A nanobody against a tetratricopeptide repeat protein

The target is a tetratricopeptide repeat protein, or possibly one domain of it, and the binder is a 126-residue nanobody.

Target sequence: MTTTTDPKFPDVEVQLTGEDGNAFFIVARVRKALERAGHREEAKQFFDQALKGTYDELIQTCMEWVTVH

Starting nanobody: QVQLVESGGGLVQAGDSLRLSCAASGRSSSNYVDGWFRQALGKEREFVAVINKSGGLTYYTDSVKGRFTISRDNAKNTVYLQMNSLKPEDTAVYYCARGDAYYVDNVYDPSDYDYWGQGTQVTVSS

Predicted structure:
């Protein structure tokens, strides 16, 4: 797990802005992208994991699950 | 069913501080967010701040950044809004709100929150 750089769903792509982001907006955007790709159960798992910690941990979780631009 | 009760409002002078409390009771979803909104006379209810269940994520409207701090004490199931350097334009009824975090797509949007307190009046005189 610690040696891979590929996200769980590399075909799901999400654009994050380069500005100070609203963590709640970022999480909702990734959740919707996962749901739209048909990964409804996984979107719930992502969402629960992403909201547990800090902003930096949230960003890391996004990068582990989807392709972030 | 969740019940939210605000307290701590009052009449203060510009530059003063107030601390609002929002005591929550009842059954909540396993993952929720809590927010503070305010409504000045003749205006729409506007977002002030939001906090996640763990307290590790917060966000503020620009006009209160650096002056207001949202926090929580989960042992007391209570959310706080510390308001410093109060200005007359902060005068409003302040409401706390709770929404299912999964369904709060836009933290600024009051319609995304399921539960609301009765409100507490904050009046800041110059």
């Amino acid at each position: 797990m610690t040696t891979t750089t590929d996200p769980k769903f590399p075909d799901v792509e999400v654009q994050l802005t380069g500005e100070d982001g609203n963590a709640f907006f970022i999480v909702a955007r990734v959740r919707k992208a996962l749901e739209r790709a048909g990964h409804r159960e996984e979107a719930k798992q992502f969402f629960d994991q992403a909201l547990k910690g800090t902003y930096d941990e949230l960003i890391q979780t996004c990068m582990e699950w989807v392709t972030v631009h | 069913q969740v019940q939210l009760v605000e307290s701590g409002g009052g009449l203060v002078q510009a530059g003063d501080s107030l601390r609002l409390s929002c005591a929550a009771s009842g059954r909540s979803s396993s993952n929720y967010v809590d927010g503070w909104f305010r409504q000045a006379l003749g205006k729409e209810r506007e977002f002030v701040a939001v906090i996640n269940k763990s307290g590790g994520l917060t966000y503020y409207t620009d006009s209160v950044k650096g002056r207001f701090t949202i926090s929580r004490d989960n042992a007391k199931n209570t959310v706080y809004l510390q308001m410093n350097s109060l200005k007359p334009e902060d005068t409003a009824v302040y409401y706390c709100a709770r929404g299912d975090a999964y369904y709060v797509d836009n933290v600024y949007d009051p319609s995304d929150y399921d539960y609301w307190g009765q409100g507490t009046q904050v009046t800041v005189s110059s």

Residues are numbered sequentially along each chain, not by an antibody convention. Every structure and outcome here is computed, with no measured affinity behind it.

The site on the target is mostly helical. It offers hydrophobic side chains, including Phe24, Phe25, Phe47 and Leu51, and charged ones, including Arg31, Lys32 and Asp48.

At the start, binder Val33, Val50, Asn52, Leu57, Tyr59 and Val107 gather around target Phe24. In CDR3, Ala101 and Tyr102 meet target Phe47, and Asp105 forms salt bridges with target Arg31 and Lys32. Each variant is made from, and compared with, the working design, meaning the best so far.

1. Predicted affinity for the variant with Leu57→Tyr, Tyr102→Phe and Asp105→Glu goes down. Binder Leu57 in CDR2 normally nestles against target Ala23, Phe24, Leu51, Thr54 and Tyr55, where a ring may fit poorly. In CDR3, Phe102 lacks the hydroxyl available to bond with target Glu35, and Glu105 keeps its charge on a longer arm. The variant cannot be placed reliably on the target, so these explanations are tentative.

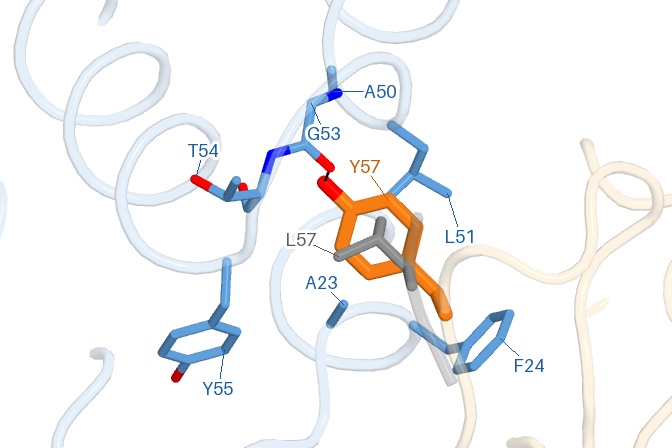
Leu57→Tyr is shown with the old side chain in gray, the new one in orange, and target residues including Phe24, Leu51 and Tyr55 in blue. Throughout, dashed lines are the polar contacts of just the one model drawn; some don't hold up in repeat predictions, and the text doesn't count them.

2. Between the working design and the variant with Asn31→Thr and Thr58→Pro, neither is clearly the better predicted binder. In CDR1, Thr31 keeps asparagine's hydrogen bond to target Asp48 and adds contact with target Leu51. Binder position 58 only grazes target Phe24 as threonine and has no lasting partner as proline. Little seems to be gained or lost, and the replacements are not kept.

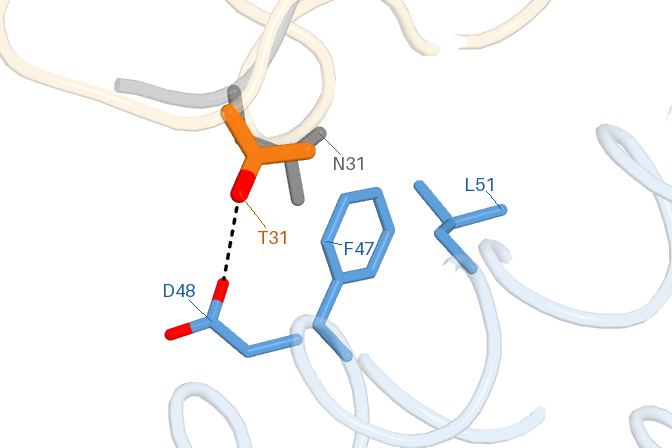
Asn31→Thr is shown beside target Phe47, Asp48 and Leu51.

3. Asn31→Ser, Leu57→Gly and Tyr59→Arg are evaluated together, and the result is a much looser predicted binder. No dependable model of the complex emerges. Glycine deletes the hydrophobic side chain at binder position 57, and arginine puts a charge where a ring lay against target Asn22 and Phe24, so lost CDR2 packing is a plausible cause. Serine may also fall short of target Asp48.

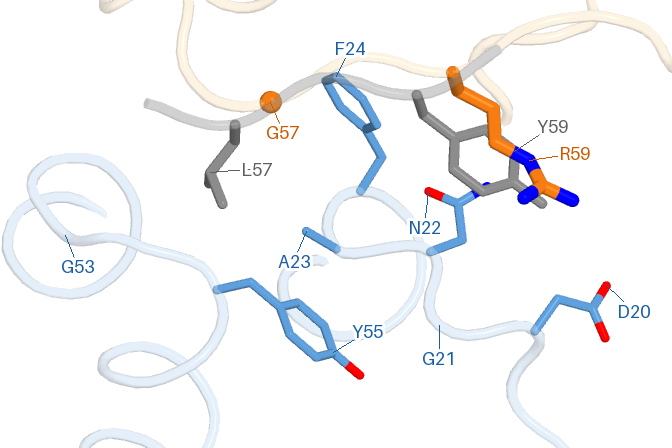
Leu57→Gly and Tyr59→Arg are shown with target Asn22, Ala23, Phe24 and Tyr55.

4. In the presence of Asn52→Val, Tyr59→Leu and Tyr102→Gln, modelled binding appears diminished. Valine cannot reproduce asparagine's hydrogen bond to the backbone of target Leu51. The binder also gives up the rings that cover target Asn22 and Phe24 (Tyr59) and target Arg31, Lys44 and Phe47 (Tyr102). Any of these losses could matter, but the variant's position on the target is uncertain.

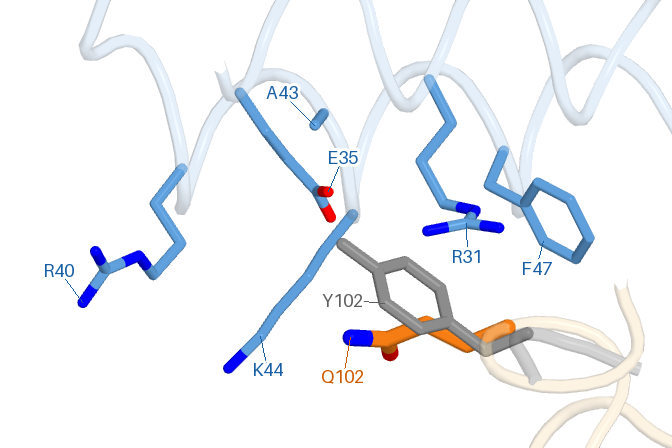
Tyr102→Gln is shown among target Arg31, Glu35, Lys44 and Phe47.

5. In the computation, Ile51→Val with Asn52→Ser appears to boost binding. Binder position 51 in CDR2 only brushes target Phe24 in either form. Ser52 stays against that ring but loses asparagine's hydrogen bond to the target Leu51 backbone, while binder Leu57 gains contact with target Leu58. Smaller side chains may let the loop settle differently, though neither replacement is tested alone. This variant becomes the working design.

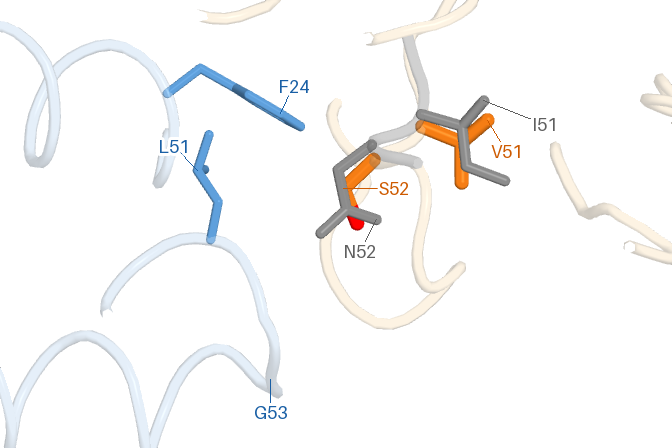
Asn52→Ser and Ile51→Val are shown near target Phe24, Leu51 and Gly53.

6. Val51→Phe and Tyr59→Phe, applied to this design, yield a looser predicted binder. Binder Phe59 lies along target Asp20, Gly21, Asn22 and Phe24 but lacks the hydrogen bond that tyrosine makes to Asp20 in the working design. Binder Phe51 remains marginal to the interface. Elsewhere, binder Ser54 loses its bond to the target Lys52 backbone, and binder Leu57 and Asn106 leave target Leu58 and Phe25, respectively, suggesting a shifted fit.

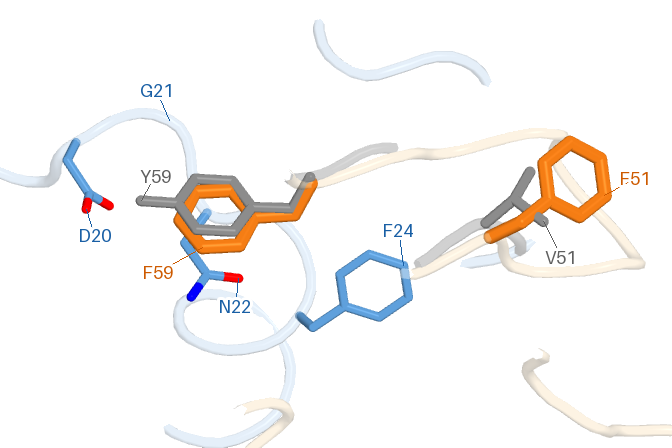
Tyr59→Phe and Val51→Phe are shown with target Asp20, Gly21, Asn22 and Phe24.

7. Predicted affinity for the variant with Asn31→Lys, Ala101→Met and Val107→Tyr goes down sharply. Binder Lys31 finds no stable partner. In CDR3, Met101 reaches beyond target Phe47 to Phe24 and Leu51, and Tyr107 adds target Phe25 and a hydrogen bond to target Asn22. Yet binder Ser54 and Asn106 lose their holds on target Lys52 and Phe25. The added bulk may displace neighbours even as it makes contacts.

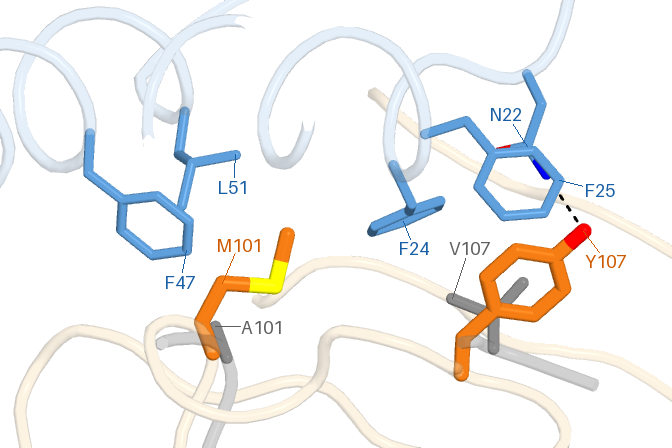
Val107→Tyr and Ala101→Met are shown with target Asn22, Phe24, Phe25, Phe47 and Leu51.

8. Between the working design and the variant with Gly56→Lys and Asn106→Lys, the better predicted binder is the variant. In CDR2, Lys56 rests on the target loop at Gly53 and Thr54, which glycine only skims. This may outweigh the losses: binder positions 106 and 108 release target Phe25, and binder Ser54 loses its backbone partner, target Lys52. The two effects are not separated, and both lysines carry forward.

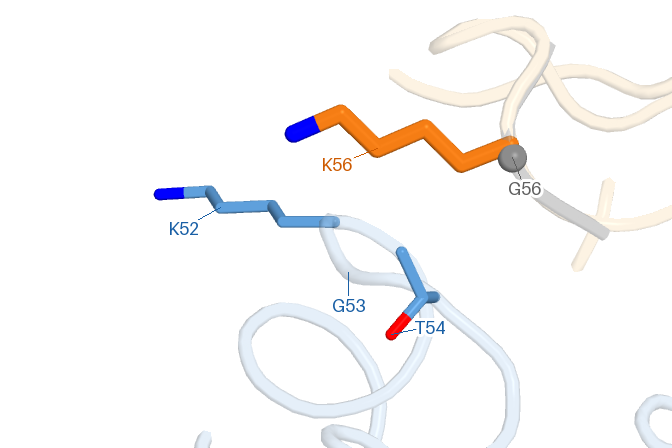
Gly56→Lys is shown beside target Lys52, Gly53 and Thr54.

9. Lys56→Trp and Asp105→Phe are evaluated together, and the resulting binder is expected to be much looser. Binder Trp56 touches the same target loop residues as lysine. Binder Phe105 lies against target Arg31 and Lys32 but cannot replace aspartate's salt bridge to Lys32, and binder Val33 slips off target Phe24. Leaving the basic patch without a countercharge probably contributes.

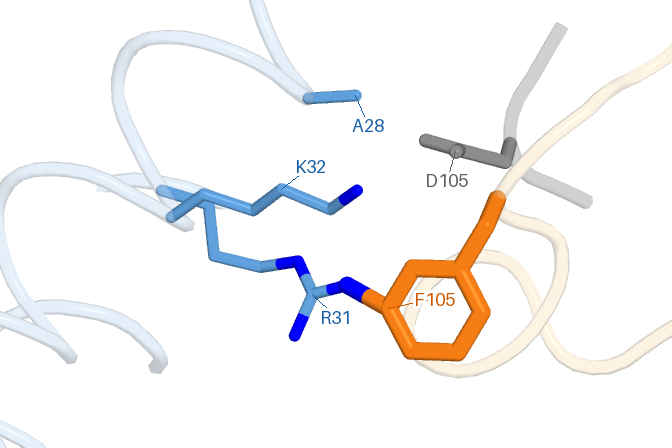
Asp105→Phe is shown with target Ala28, Arg31 and Lys32.

10. With Ser52→Gly, Ser54→Val and Leu57→Gly present, predicted binding appears greatly diminished. The glycines remove side chains that contact target Phe24 and may make CDR2 floppier, while valine replaces a small polar residue near target Lys52. No trustworthy bound arrangement is found, as in variant 3, which also carries Leu57→Gly.

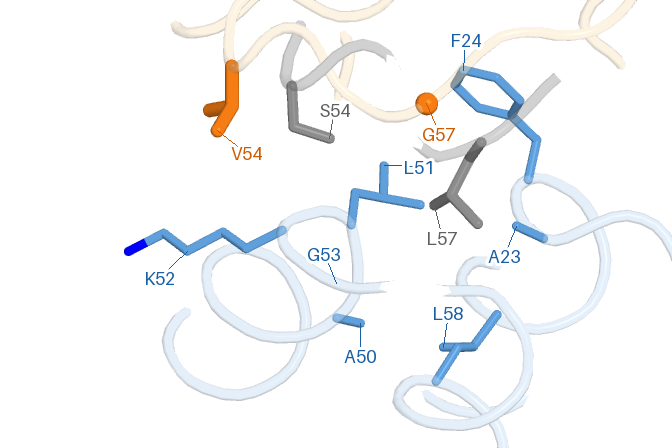
Leu57→Gly and Ser54→Val are shown with target Ala23, Phe24, Leu51 and Lys52.

11. By prediction, the combination of Ser29→Pro, Val51→Ile and Lys106→Asn appears to boost binding. The latter two restore starting residues. Binder Asn106 and Tyr108 regain target Phe25, binder Ser54 again bonds to the target Lys52 backbone, and binder Asp105 adds packing against target Lys32. Binder Ile51 stays peripheral, and Pro29 has no persistent target contact, though it might stiffen CDR1. The recovered contacts plausibly explain the gain, and all three replacements enter the working design.

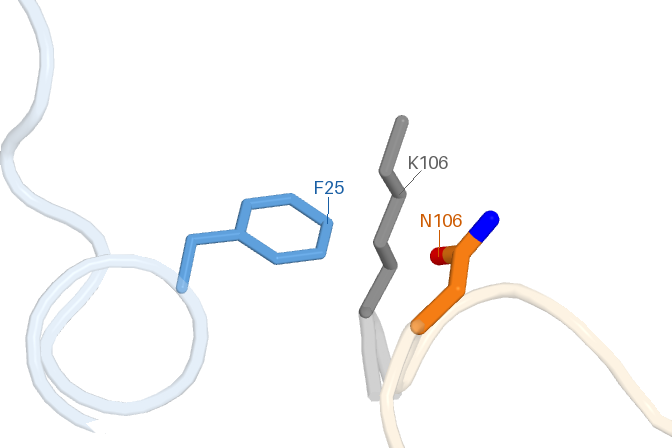
Lys106→Asn is shown next to target Phe25.

12. Leu57→Lys and Asp105→Ile, applied to this design, yield a far looser predicted binder. Binder Lys57 keeps much of leucine's packing and bonds to the backbone of target Ala50, Leu51 and Gly53, but leaves target Tyr55. Binder Ile105 forfeits the salt bridges to target Arg31 and Lys32. The new hydrogen bonds may not repay the cost of burying a charge and breaking those ion pairs.

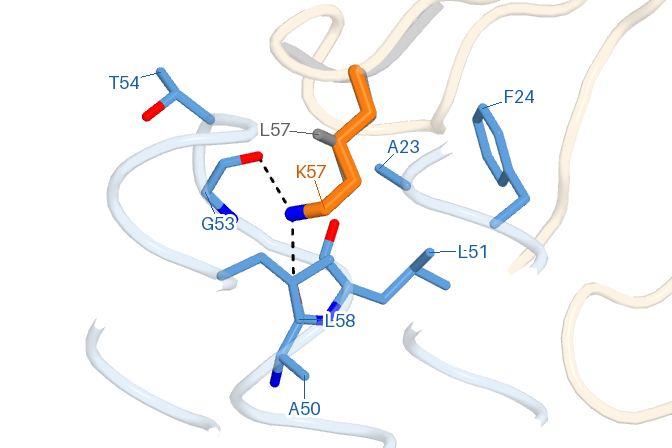
Leu57→Lys is shown among target Phe24, Ala50, Leu51 and Gly53.

13. Predicted affinity for the variant with Ser54→Trp, Tyr59→Asn and Ala101→Tyr drops steeply. Binder Trp54 lies on target Leu51 and Lys52 without serine's hydrogen bond, and binder Asn59 no longer reaches target Gly21. Binder Tyr101 spreads over target Phe24, Phe47 and Leu51, while binder Leu57 loses target Tyr55. Crowding at binder position 101 would fit both this result and variant 7, although neither isolates it.

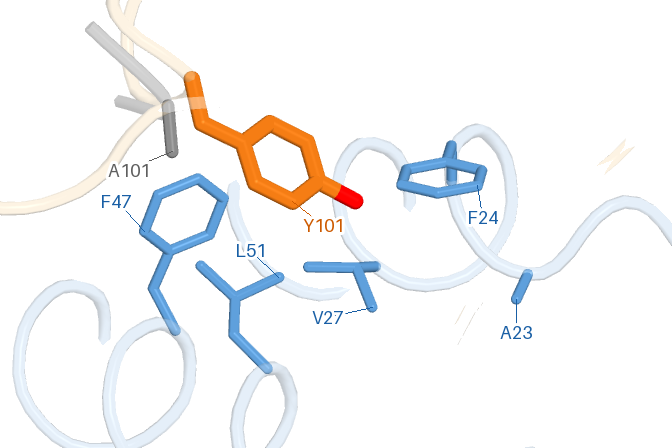
Ala101→Tyr is shown with target Phe24, Val27, Phe47 and Leu51.

14. Between the working design and the variant with Ser52→Tyr, Tyr102→Asp and Val107→Lys, the better predicted binder is the working design, by a wide margin. Charges replace the CDR3 side chains that cover target Lys44 and Phe47 (Tyr102) and target Phe24 and Phe25 (Val107). A large ring also replaces the serine beside target Phe24. Both mismatched polarity and crowding are plausible, but the variant has no reliable placement to confirm either.

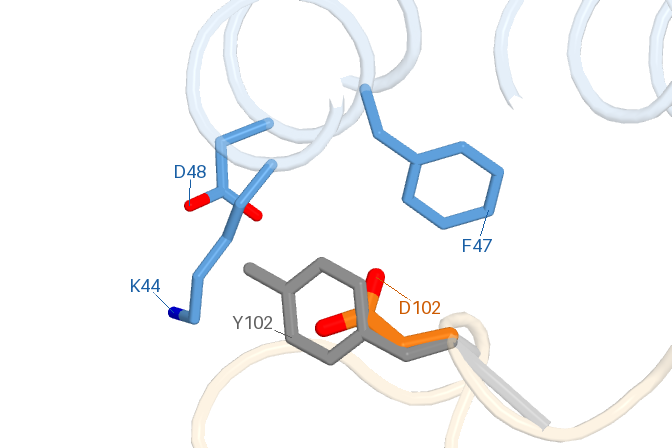
Tyr102→Asp is shown near target Lys44, Phe47 and Asp48, with the variant laid onto the earlier design's pose.

15. Asn31→Arg and Asp105→Ser are evaluated together, and the result is a looser computed binder. The new CDR1 arginine hardly meets target Asp48, so asparagine's hydrogen bond is lost with no salt bridge in return. Binder Ser105, short and neutral, gives up the ion pairs with target Arg31 and Lys32. Either polar loss could account for the decline.

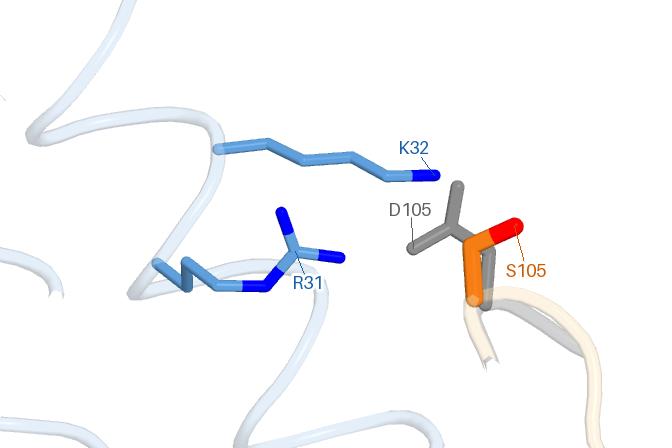
Asp105→Ser is shown beside target Arg31 and Lys32.

16. In the presence of Leu57→Lys and Tyr59→Asn, modelled binding appears strongly diminished. Binder Lys57 again bonds to the target backbone, here at Ala50, Gly53 and Thr54, and again leaves target Tyr55. Binder Asn59 keeps target Phe24 but loses Gly21 and Asn22. Since binder Asp105 is unchanged this time, these CDR2 replacements suffice for a large predicted loss, probably by making a hydrophobic contact surface polar.

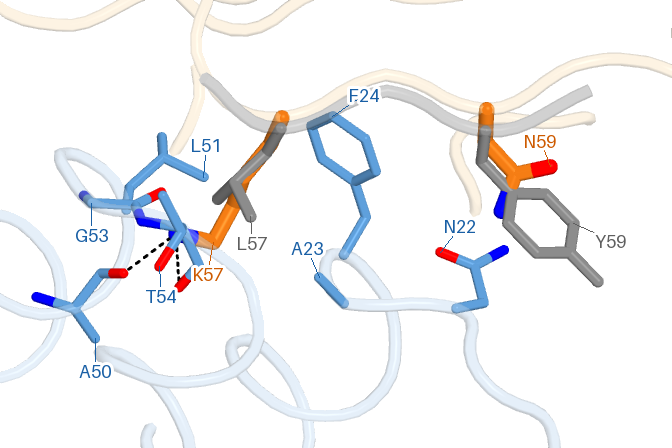
Leu57→Lys and Tyr59→Asn are shown with target Asn22, Phe24, Ala50, Gly53 and Thr54.

The best design overall is variant 11, predicted to bind far better than the start and modelled with a confident interface. Its net replacements are Ser29→Pro, Asn52→Ser and Gly56→Lys.

Final nanobody: QVQLVESGGGLVQAGDSLRLSCAASGRSPSNYVDGWFRQALGKEREFVAVISKSGKLTYYTDSVKGRFTISRDNAKNTVYLQMNSLKPEDTAVYYCARGDAYYVDNVYDPSDYDYWGQGTQVTVSS

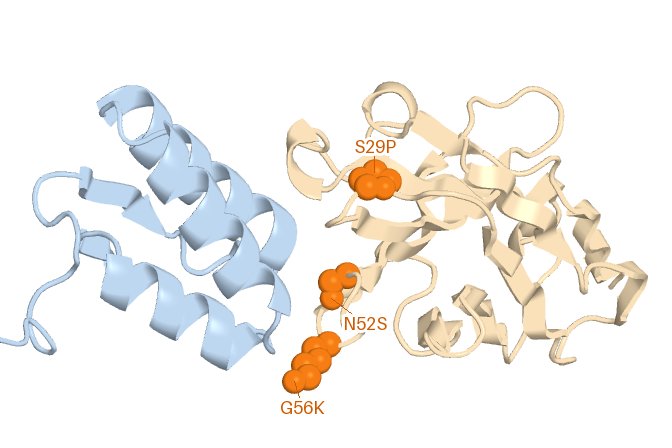
The final complex is shown with the target in pale blue, the binder in pale orange, and side chains that differ from the start as orange spheres.

The predictions favor a binder that encloses target Phe24 with compact, mostly nonpolar side chains (Val33, Val50, Ser52, Leu57 and Val107) and the ring of Tyr59. They favor a small binder Ala101 and aromatic Tyr102 over target Phe47, and binder Asn106, Val107 and Tyr108 against target Phe25. Around this core, they favor an acidic Asp105 facing target Arg31 and Lys32, small hydrogen-bonding residues at binder positions 31 and 54, and Lys56 along the target loop at Gly53 and Thr54.

Because replacements always come in groups, the cautions are inferences. The predictions disfavor glycine or lysine at binder position 57, losing Tyr59 or Asp105, adding bulk at position 101, and putting charges at positions 102 and 107 against the target's aromatic rings. Extra contacts are no guarantee of tighter predicted binding when they disturb the existing fit.